# Side-chain changes in a nanobody against a Devosia DUF952 protein

The nanobody covers a surface of short helices and neighbouring loops, mostly near the N terminus of its target, a DUF952 domain-containing protein from Devosia. Structures and outcomes alike are predictions, made without any laboratory measurement.

Target sequence: MVYKIVSPGVWRLAQSSTAVPPMPVDQADGFIHLSTARQLNETLALHFAGRSEVVLLAVITSQIAGDLKWETSRGGDLFPHLYGVLPSQAIAWHQQIAVAVDGTCALPERVR

Starting nanobody, numbered sequentially rather than by an antibody scheme: EVQLVESGGGLVQAGGSLRLSCVASGIISNLNSVAWYRQPPGNERDWVATIYKGSTFYADSVKGRFTVSRDNAKNTLYLQMNSLEPEDTATYYCWDDDRDIWGQGTLVTVSS

Backbone model:
Amino acid sequence: MVYKIVSPGVWRLAQSSTAVPPMPVDQADGFIHLSTARQLNETLALHFAGRSEVVLLAVITSQIAGDLKWETSRGGDLFPHLYGVLPSQAIAWHQQIAVAVDGTCALPERVR
Amino acid sequence: EVQLVESGGGLVQAGGSLRLSCVASGIISNLNSVAWYRQPPGNERDWVATIYKGSTFYADSVKGRFTVSRDNAKNTLYLQMNSLEPEDTATYYCWDDDRDIWGQGTLVTVSS
Repeated sequence: MVYKIVSPGVWRLAQSSTAVPPMPVDQADGFIHLSTARQLNETLALHFAGRSEVVLLAVITSQIAGDLKWETSRGGDLFPHLYGVLPSQAIAWHQQIAVAVDGTCALPERVR
Repeated sequence: EVQLVESGGGLVQAGGSLRLSCVASGIISNLNSVAWYRQPPGNERDWVATIYKGSTFYADSVKGRFTVSRDNAKNTLYLQMNSLEPEDTATYYCWDDDRDIWGQGTLVTVSS
């Protein structure tokens, strides 16, 4: 599994669409930013602190493997970047979560 | 309560121009991550243009023809649309990512 964090409005579009729309940062960089389970807490703290509602998407890696690249980014670590469409069918599950003002978040136990 | 209100839509001939406005009402200090989307009749809502961290980004289908801009003093997002084509016919929506709010849309019809 890799993970995508989206605004609730983007997730609502995805539910009536064949694809999950890119977030503004994805549009800016030219690929869809994804995270591993270990990368989620830092990503949430850096980019989503204080958001009372975001949607965590669990992405089936095998359904995006053809366009998935692992590239060096924040801190020199490899991050999964999707150069292509994120199909709505690739979403195994979703969950709304809140990110505290200090950037902390209680992740679901099924995030591994 | 914060609302986004689009205006400036209408009927225009192919090759013509329109300027859309999106005014944010309520208590908003700025528009830092904002976008235009469009939904052609009977189709999915597609991304058009984004302002993210002071830079602008465009879908390939509108590059060179559309310009997104922002006036923070007026809490207004603009979309200048030039060289319009019938395929640009759609309802145009503005979206504020940080607050996850959508406008109600403004219809643009491009006739041949």

The binder's CDR3 meets target Ser7 to Arg12, Pro24 and Arg51, while CDR2 covers the helix from Pro24 to Ala28. Framework residues reach target Leu13, Ser17, Thr18 and Gln27. Each round changes the binder and is compared with the baseline, the best design so far.

## Round 1: tryptophan 95 to phenylalanine

This change is predicted to leave the binder about as potent at binding as the baseline. In CDR3, Trp95 rests against target Ser7, Val10 and Pro24, whereas the smaller Phe95 reaches only Val10. New contacts elsewhere may compensate, including hydrogen bonds from binder Tyr37 and Trp102 to the target backbone at Pro22 and Gly9. The baseline keeps Trp95.

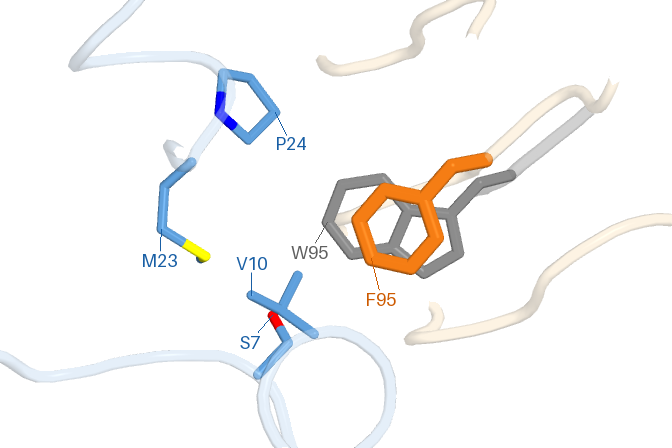
Tryptophan 95 (gray) to phenylalanine (orange), with target Ser7, Val10, Met23 and Pro24 in blue. Throughout, dashed lines are the polar contacts of just the one model drawn; the text follows the consensus of the predictions, so the two can differ.

## Round 2: aspartate 100 to serine

Upon this change, the complex is predicted to form far less readily. Asp100 in CDR3 touches target Pro8, hydrogen-bonds to the Gly9 backbone and forms a salt bridge with Arg12. The serine variant cannot be placed reliably, suggesting that the charge pair matters in this setting.

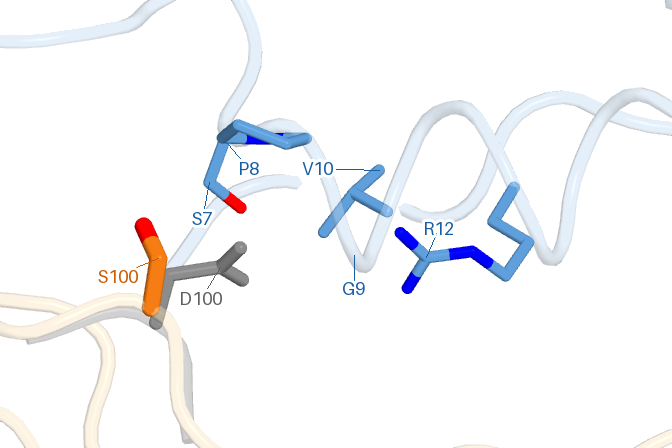
Aspartate 100 to serine, with target Pro8, Gly9 and Arg12.

## Round 3: serine 33 to valine

Should this change be made, recognition of the target is expected to deteriorate sharply. Ser33 in CDR1 only grazes target Pro24, and the variant has no dependable pose. Such a slight contact does not explain so large a loss.

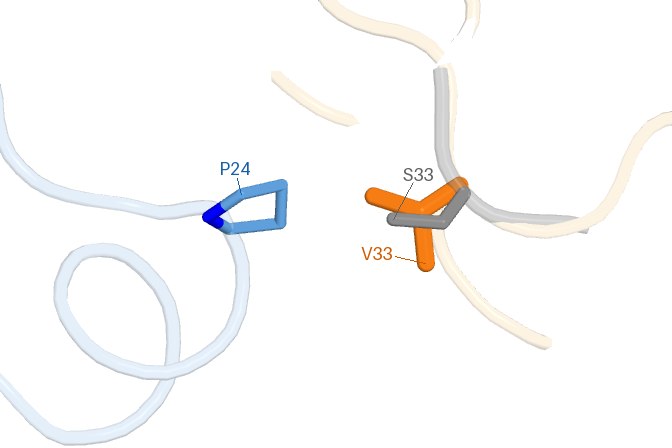
Serine 33 to valine, laid onto the earlier design's pose beside target Pro24.

## Round 4: tryptophan 95 to valine

In the computation, this change weakens binding greatly. No convincing complex emerges. Valine is hydrophobic but short and branched, and probably cannot replace the broad ring that lies against target Ser7, Val10 and Pro24.

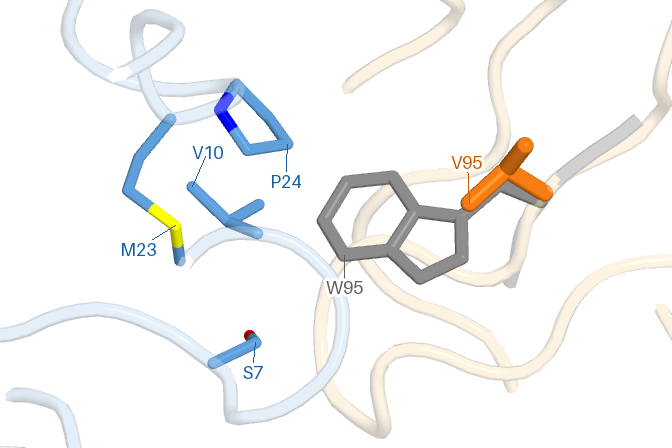
Tryptophan 95 to valine, laid onto the earlier design's pose near target Ser7, Val10 and Pro24.

## Round 5: aspartate 97 to glycine

Taken alone, this variant is predicted to bind far less tightly than the baseline. Asp97 in CDR3 hydrogen-bonds to target Ser7, touches Pro24, and holds Arg51 through a salt bridge and a backbone hydrogen bond. Glycine removes the side chain and adds flexibility, either of which could explain why the binder's position becomes uncertain.

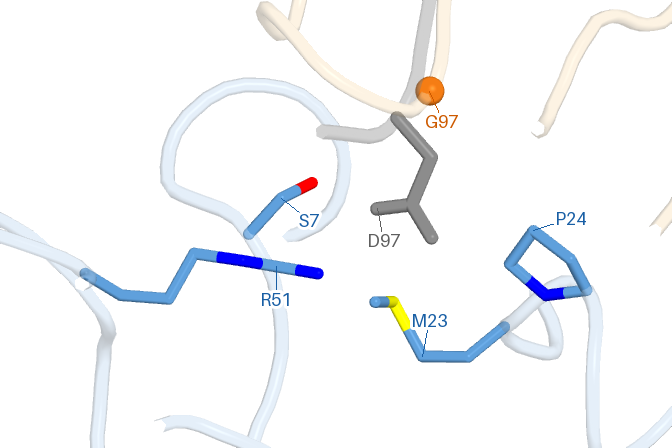
Aspartate 97 to glycine, with target Ser7, Pro24 and Arg51.

## Round 6: aspartate 100 to tryptophan

Per the model, this change probably impairs recognition severely. It exchanges the acidic partner of target Arg12 for a bulky neutral ring, which may fit poorly beside Pro8 and Gly9. The resulting pose is too doubtful to assign contacts.

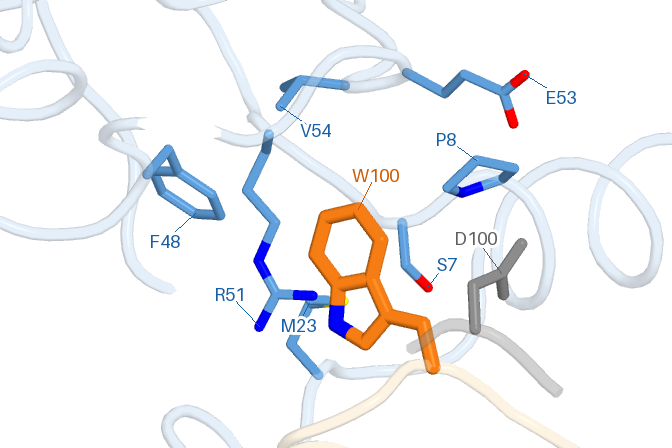
Aspartate 100 to tryptophan, with target residues including Ser7, Pro8, Phe48 and Arg51.

## Round 7: tryptophan 95 to leucine

This change is predicted to render the binder much less potent at binding. Leucine is larger than valine, yet it also yields no reliable pose. Since phenylalanine is tolerated, the surface around target Val10 appears to prefer a flat aromatic ring to an aliphatic group.

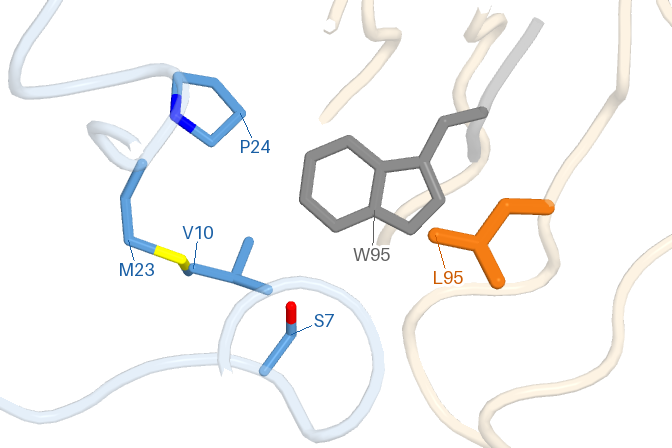
Tryptophan 95 to leucine, with target Ser7, Val10 and Pro24.

## Round 8: aspartate 100 to threonine

With this change, the modelled complex forms far less readily. Threonine can hydrogen-bond, but it offers target Arg12 no charge, and its branch may sit awkwardly near Pro8. No trustworthy structure is available to test either explanation.

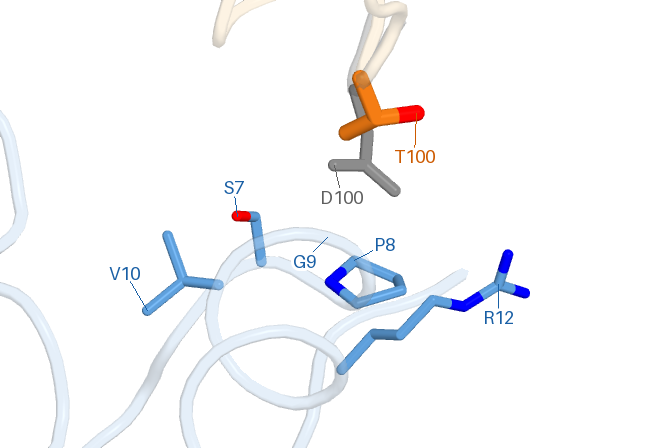
Aspartate 100 to threonine, with target Pro8, Gly9 and Arg12.

## Round 9: threonine 50 to tryptophan

If this change is made, predicted recognition deteriorates greatly. Thr50 in CDR2 sits against target Pro24 and hydrogen-bonds to Gln27. The variant finds no settled placement, plausibly because tryptophan removes the hydroxyl and crowds the helix.

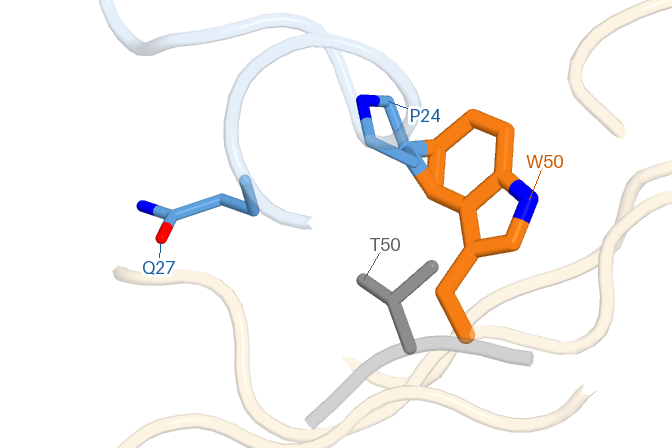
Threonine 50 to tryptophan, with target Pro24 and Gln27.

## Round 10: aspartate 100 to glutamate

This change is computed to weaken binding severely. Glutamate retains the negative charge, yet the pose becomes unreliable. Charge alone thus seems insufficient, and the extra methylene may spoil the fit against target Pro8, Gly9 and Arg12. The starting design remains the baseline.

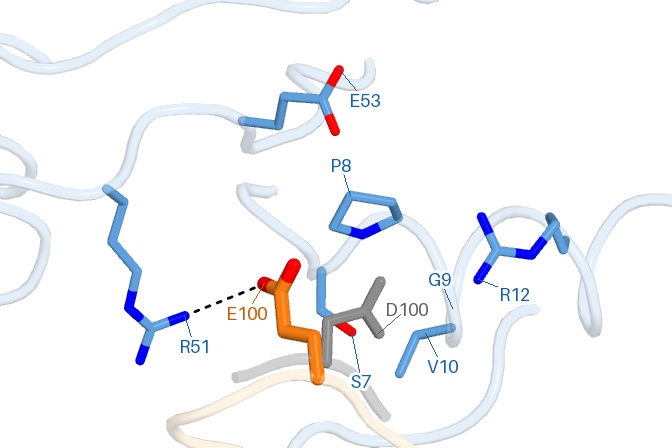
Aspartate 100 to glutamate, with target Pro8, Gly9, Arg12 and Arg51.

## Round 11: aspartate 98 to glutamate

On its own, this variant is expected to bind more tightly than the baseline. Either side chain at this CDR3 position merely brushes target Arg51, so local contacts do not explain the gain. Elsewhere, binder Glu44 acquires a hydrogen bond to target Ser17. Glu98 is carried forward.

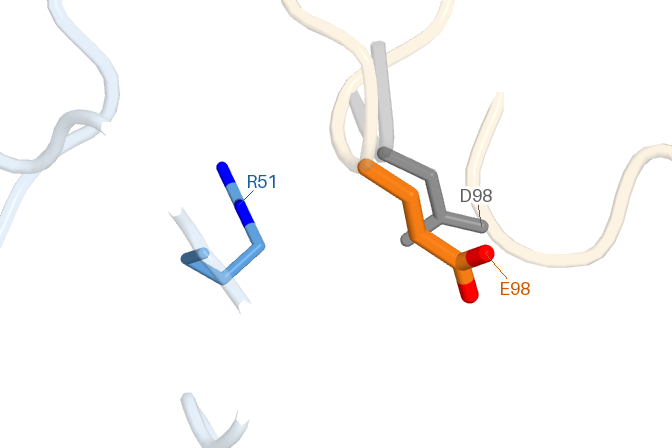
Aspartate 98 to glutamate, with target Arg51.

## Round 12: threonine 50 to glutamine

According to the model, this change probably enhances recognition. Where Thr50 hydrogen-bonds to target Gln27, Gln50 bonds to the Pro24 backbone and lies against both residues. A longer, flexible polar chain seems to suit this helix, even though binder Trp47 loses its hydrogen bond to Gln27. Gln50 joins Glu98 in the baseline.

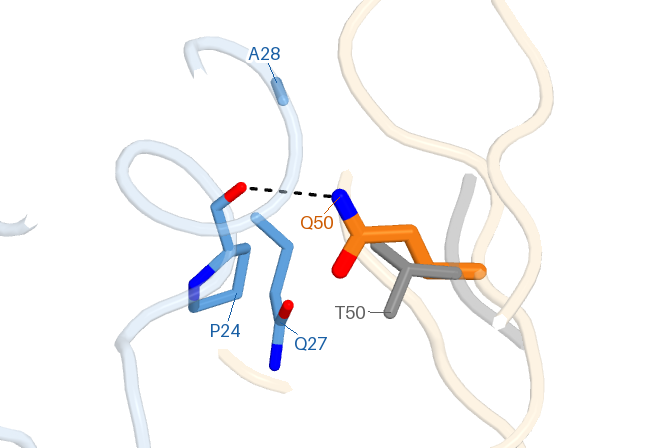
Threonine 50 to glutamine, with target Pro24, Gln27 and Ala28.

## Round 13: aspartate 100 to serine

On the updated baseline, this change is predicted to make the binder far less potent at binding. The partner of target Arg12 is again removed, and the pose is again uncertain. Glu98 and Gln50 are not enough to accommodate serine here.

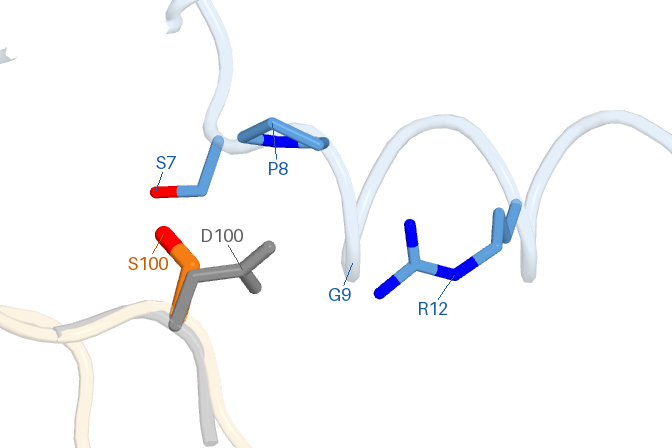
Aspartate 100 to serine, laid onto the earlier design's pose near target Pro8, Gly9 and Arg12.

## Round 14: isoleucine 28 to asparagine and aspartate 100 to serine

Upon these changes, the complex is predicted to form far less readily. Ile28 in CDR1 has no persistent contact with the target, and the double variant cannot be positioned with confidence. The result resembles Ser100 alone, so Asn28 provides no evident rescue. Neither change is kept.

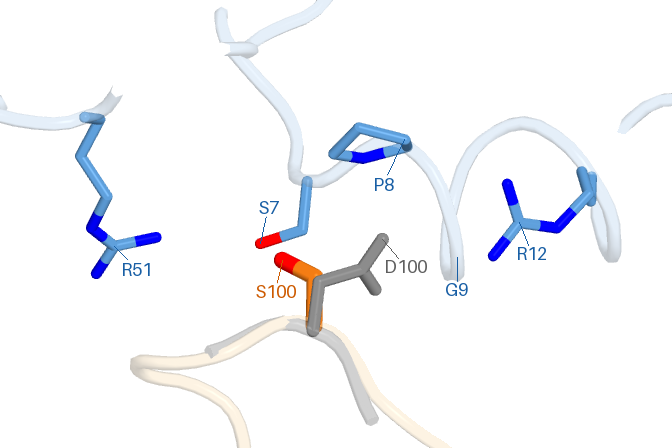
Aspartate 100 to serine in the double variant, laid onto the earlier design's pose near target Pro8, Gly9, Arg12 and Arg51.

## Round 15: tryptophan 95 to phenylalanine and aspartate 100 to serine

Should both changes be made, recognition is expected to improve greatly. Phe95 gives up target Ser7 and Pro24, keeps Val10 and adds Gly9. Ser100 preserves the contact with Pro8 and the hydrogen bond to the Gly9 backbone, while a hydrogen bond from its own backbone to Arg12 replaces the salt bridge. Binder Trp102 also bonds to the Gly9 backbone, and binder Glu44 trades its hydrogen bond to target Ser17 for packing and an added hydrogen bond at Thr18.

The smaller side chains may together let CDR3 settle closer to the helix around Gly9. Comparison with round 13 shows that Phe95 makes Ser100 acceptable. Phe95 alone is untested on this baseline, however, so serine's share of the gain is unknown. Both changes are carried forward.

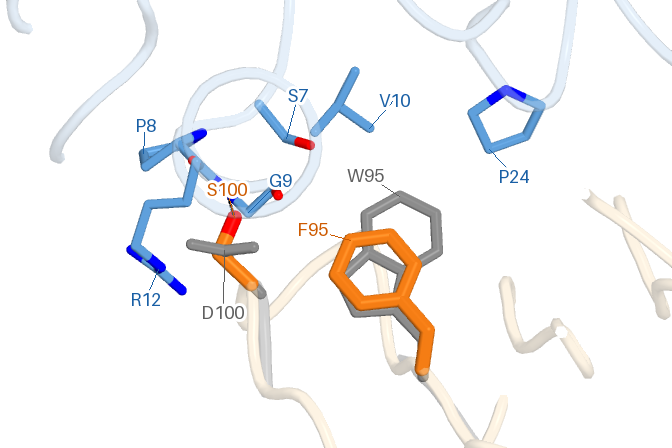
Tryptophan 95 to phenylalanine and aspartate 100 to serine, with target Pro8, Gly9, Val10 and Arg12.

## Round 16: tyrosine 52 to methionine

This change is predicted to weaken binding greatly. Tyr52 in CDR2 spans target Pro24, Val25 and Ala28. Met52 retains Pro24 and Val25 but misses Ala28, and binder Gln50 no longer rests against target Gln27. A rigid ring probably covers this helix face better than a flexible chain, and Tyr52 stays.

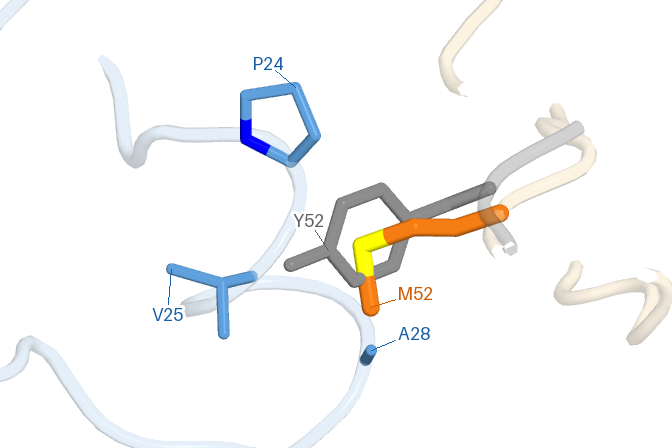
Tyrosine 52 to methionine, with target Pro24, Val25 and Ala28.

## The resulting design and the target's preferences

The best design overall comes from round 15 and is predicted to bind far better than the start. It combines threonine 50 to glutamine, tryptophan 95 to phenylalanine, aspartate 98 to glutamate and aspartate 100 to serine.

Final sequence: EVQLVESGGGLVQAGGSLRLSCVASGIISNLNSVAWYRQPPGNERDWVAQIYKGSTFYADSVKGRFTVSRDNAKNTLYLQMNSLEPEDTATYYCFDDERSIWGQGTLVTVSS

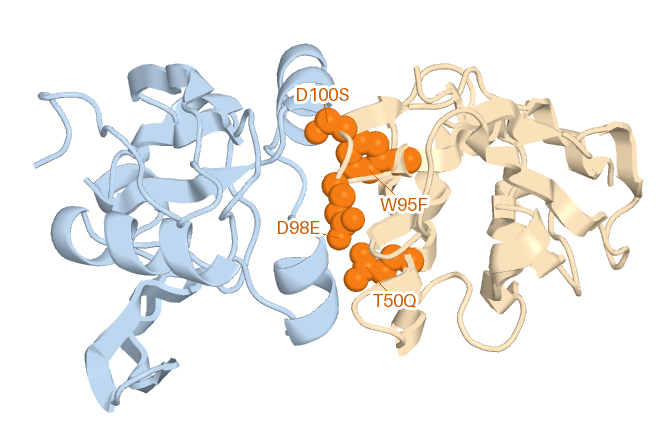
The whole final complex, with the target pale blue, the binder pale orange and side chains that differ from the start as orange spheres.

In CDR3, the predictions favor an aromatic ring at 95 against target Val10, and aspartate at 97 between target Ser7 and Arg51. Position 100 suits a short polar side chain chosen together with 95: aspartate works beside either ring, whereas serine is favored only with phenylalanine. Glutamate is preferred at 98, for unclear reasons.

In CDR2, they favor glutamine at 50 to reach the target's Pro24 backbone and tyrosine at 52 to cover the helix through Ala28. Binder Tyr37, Glu44, Arg45, Trp47, Phe57 and Trp102 complete the interface, though no alternatives are tested there.

The predictions disfavor valine at 33, tryptophan at 50, methionine at 52, aliphatic residues at 95, glycine at 97, and threonine, glutamate or tryptophan at 100, at least beside Trp95. They also favor testing neighbouring positions together, since a change that is costly alone can belong to the best combination.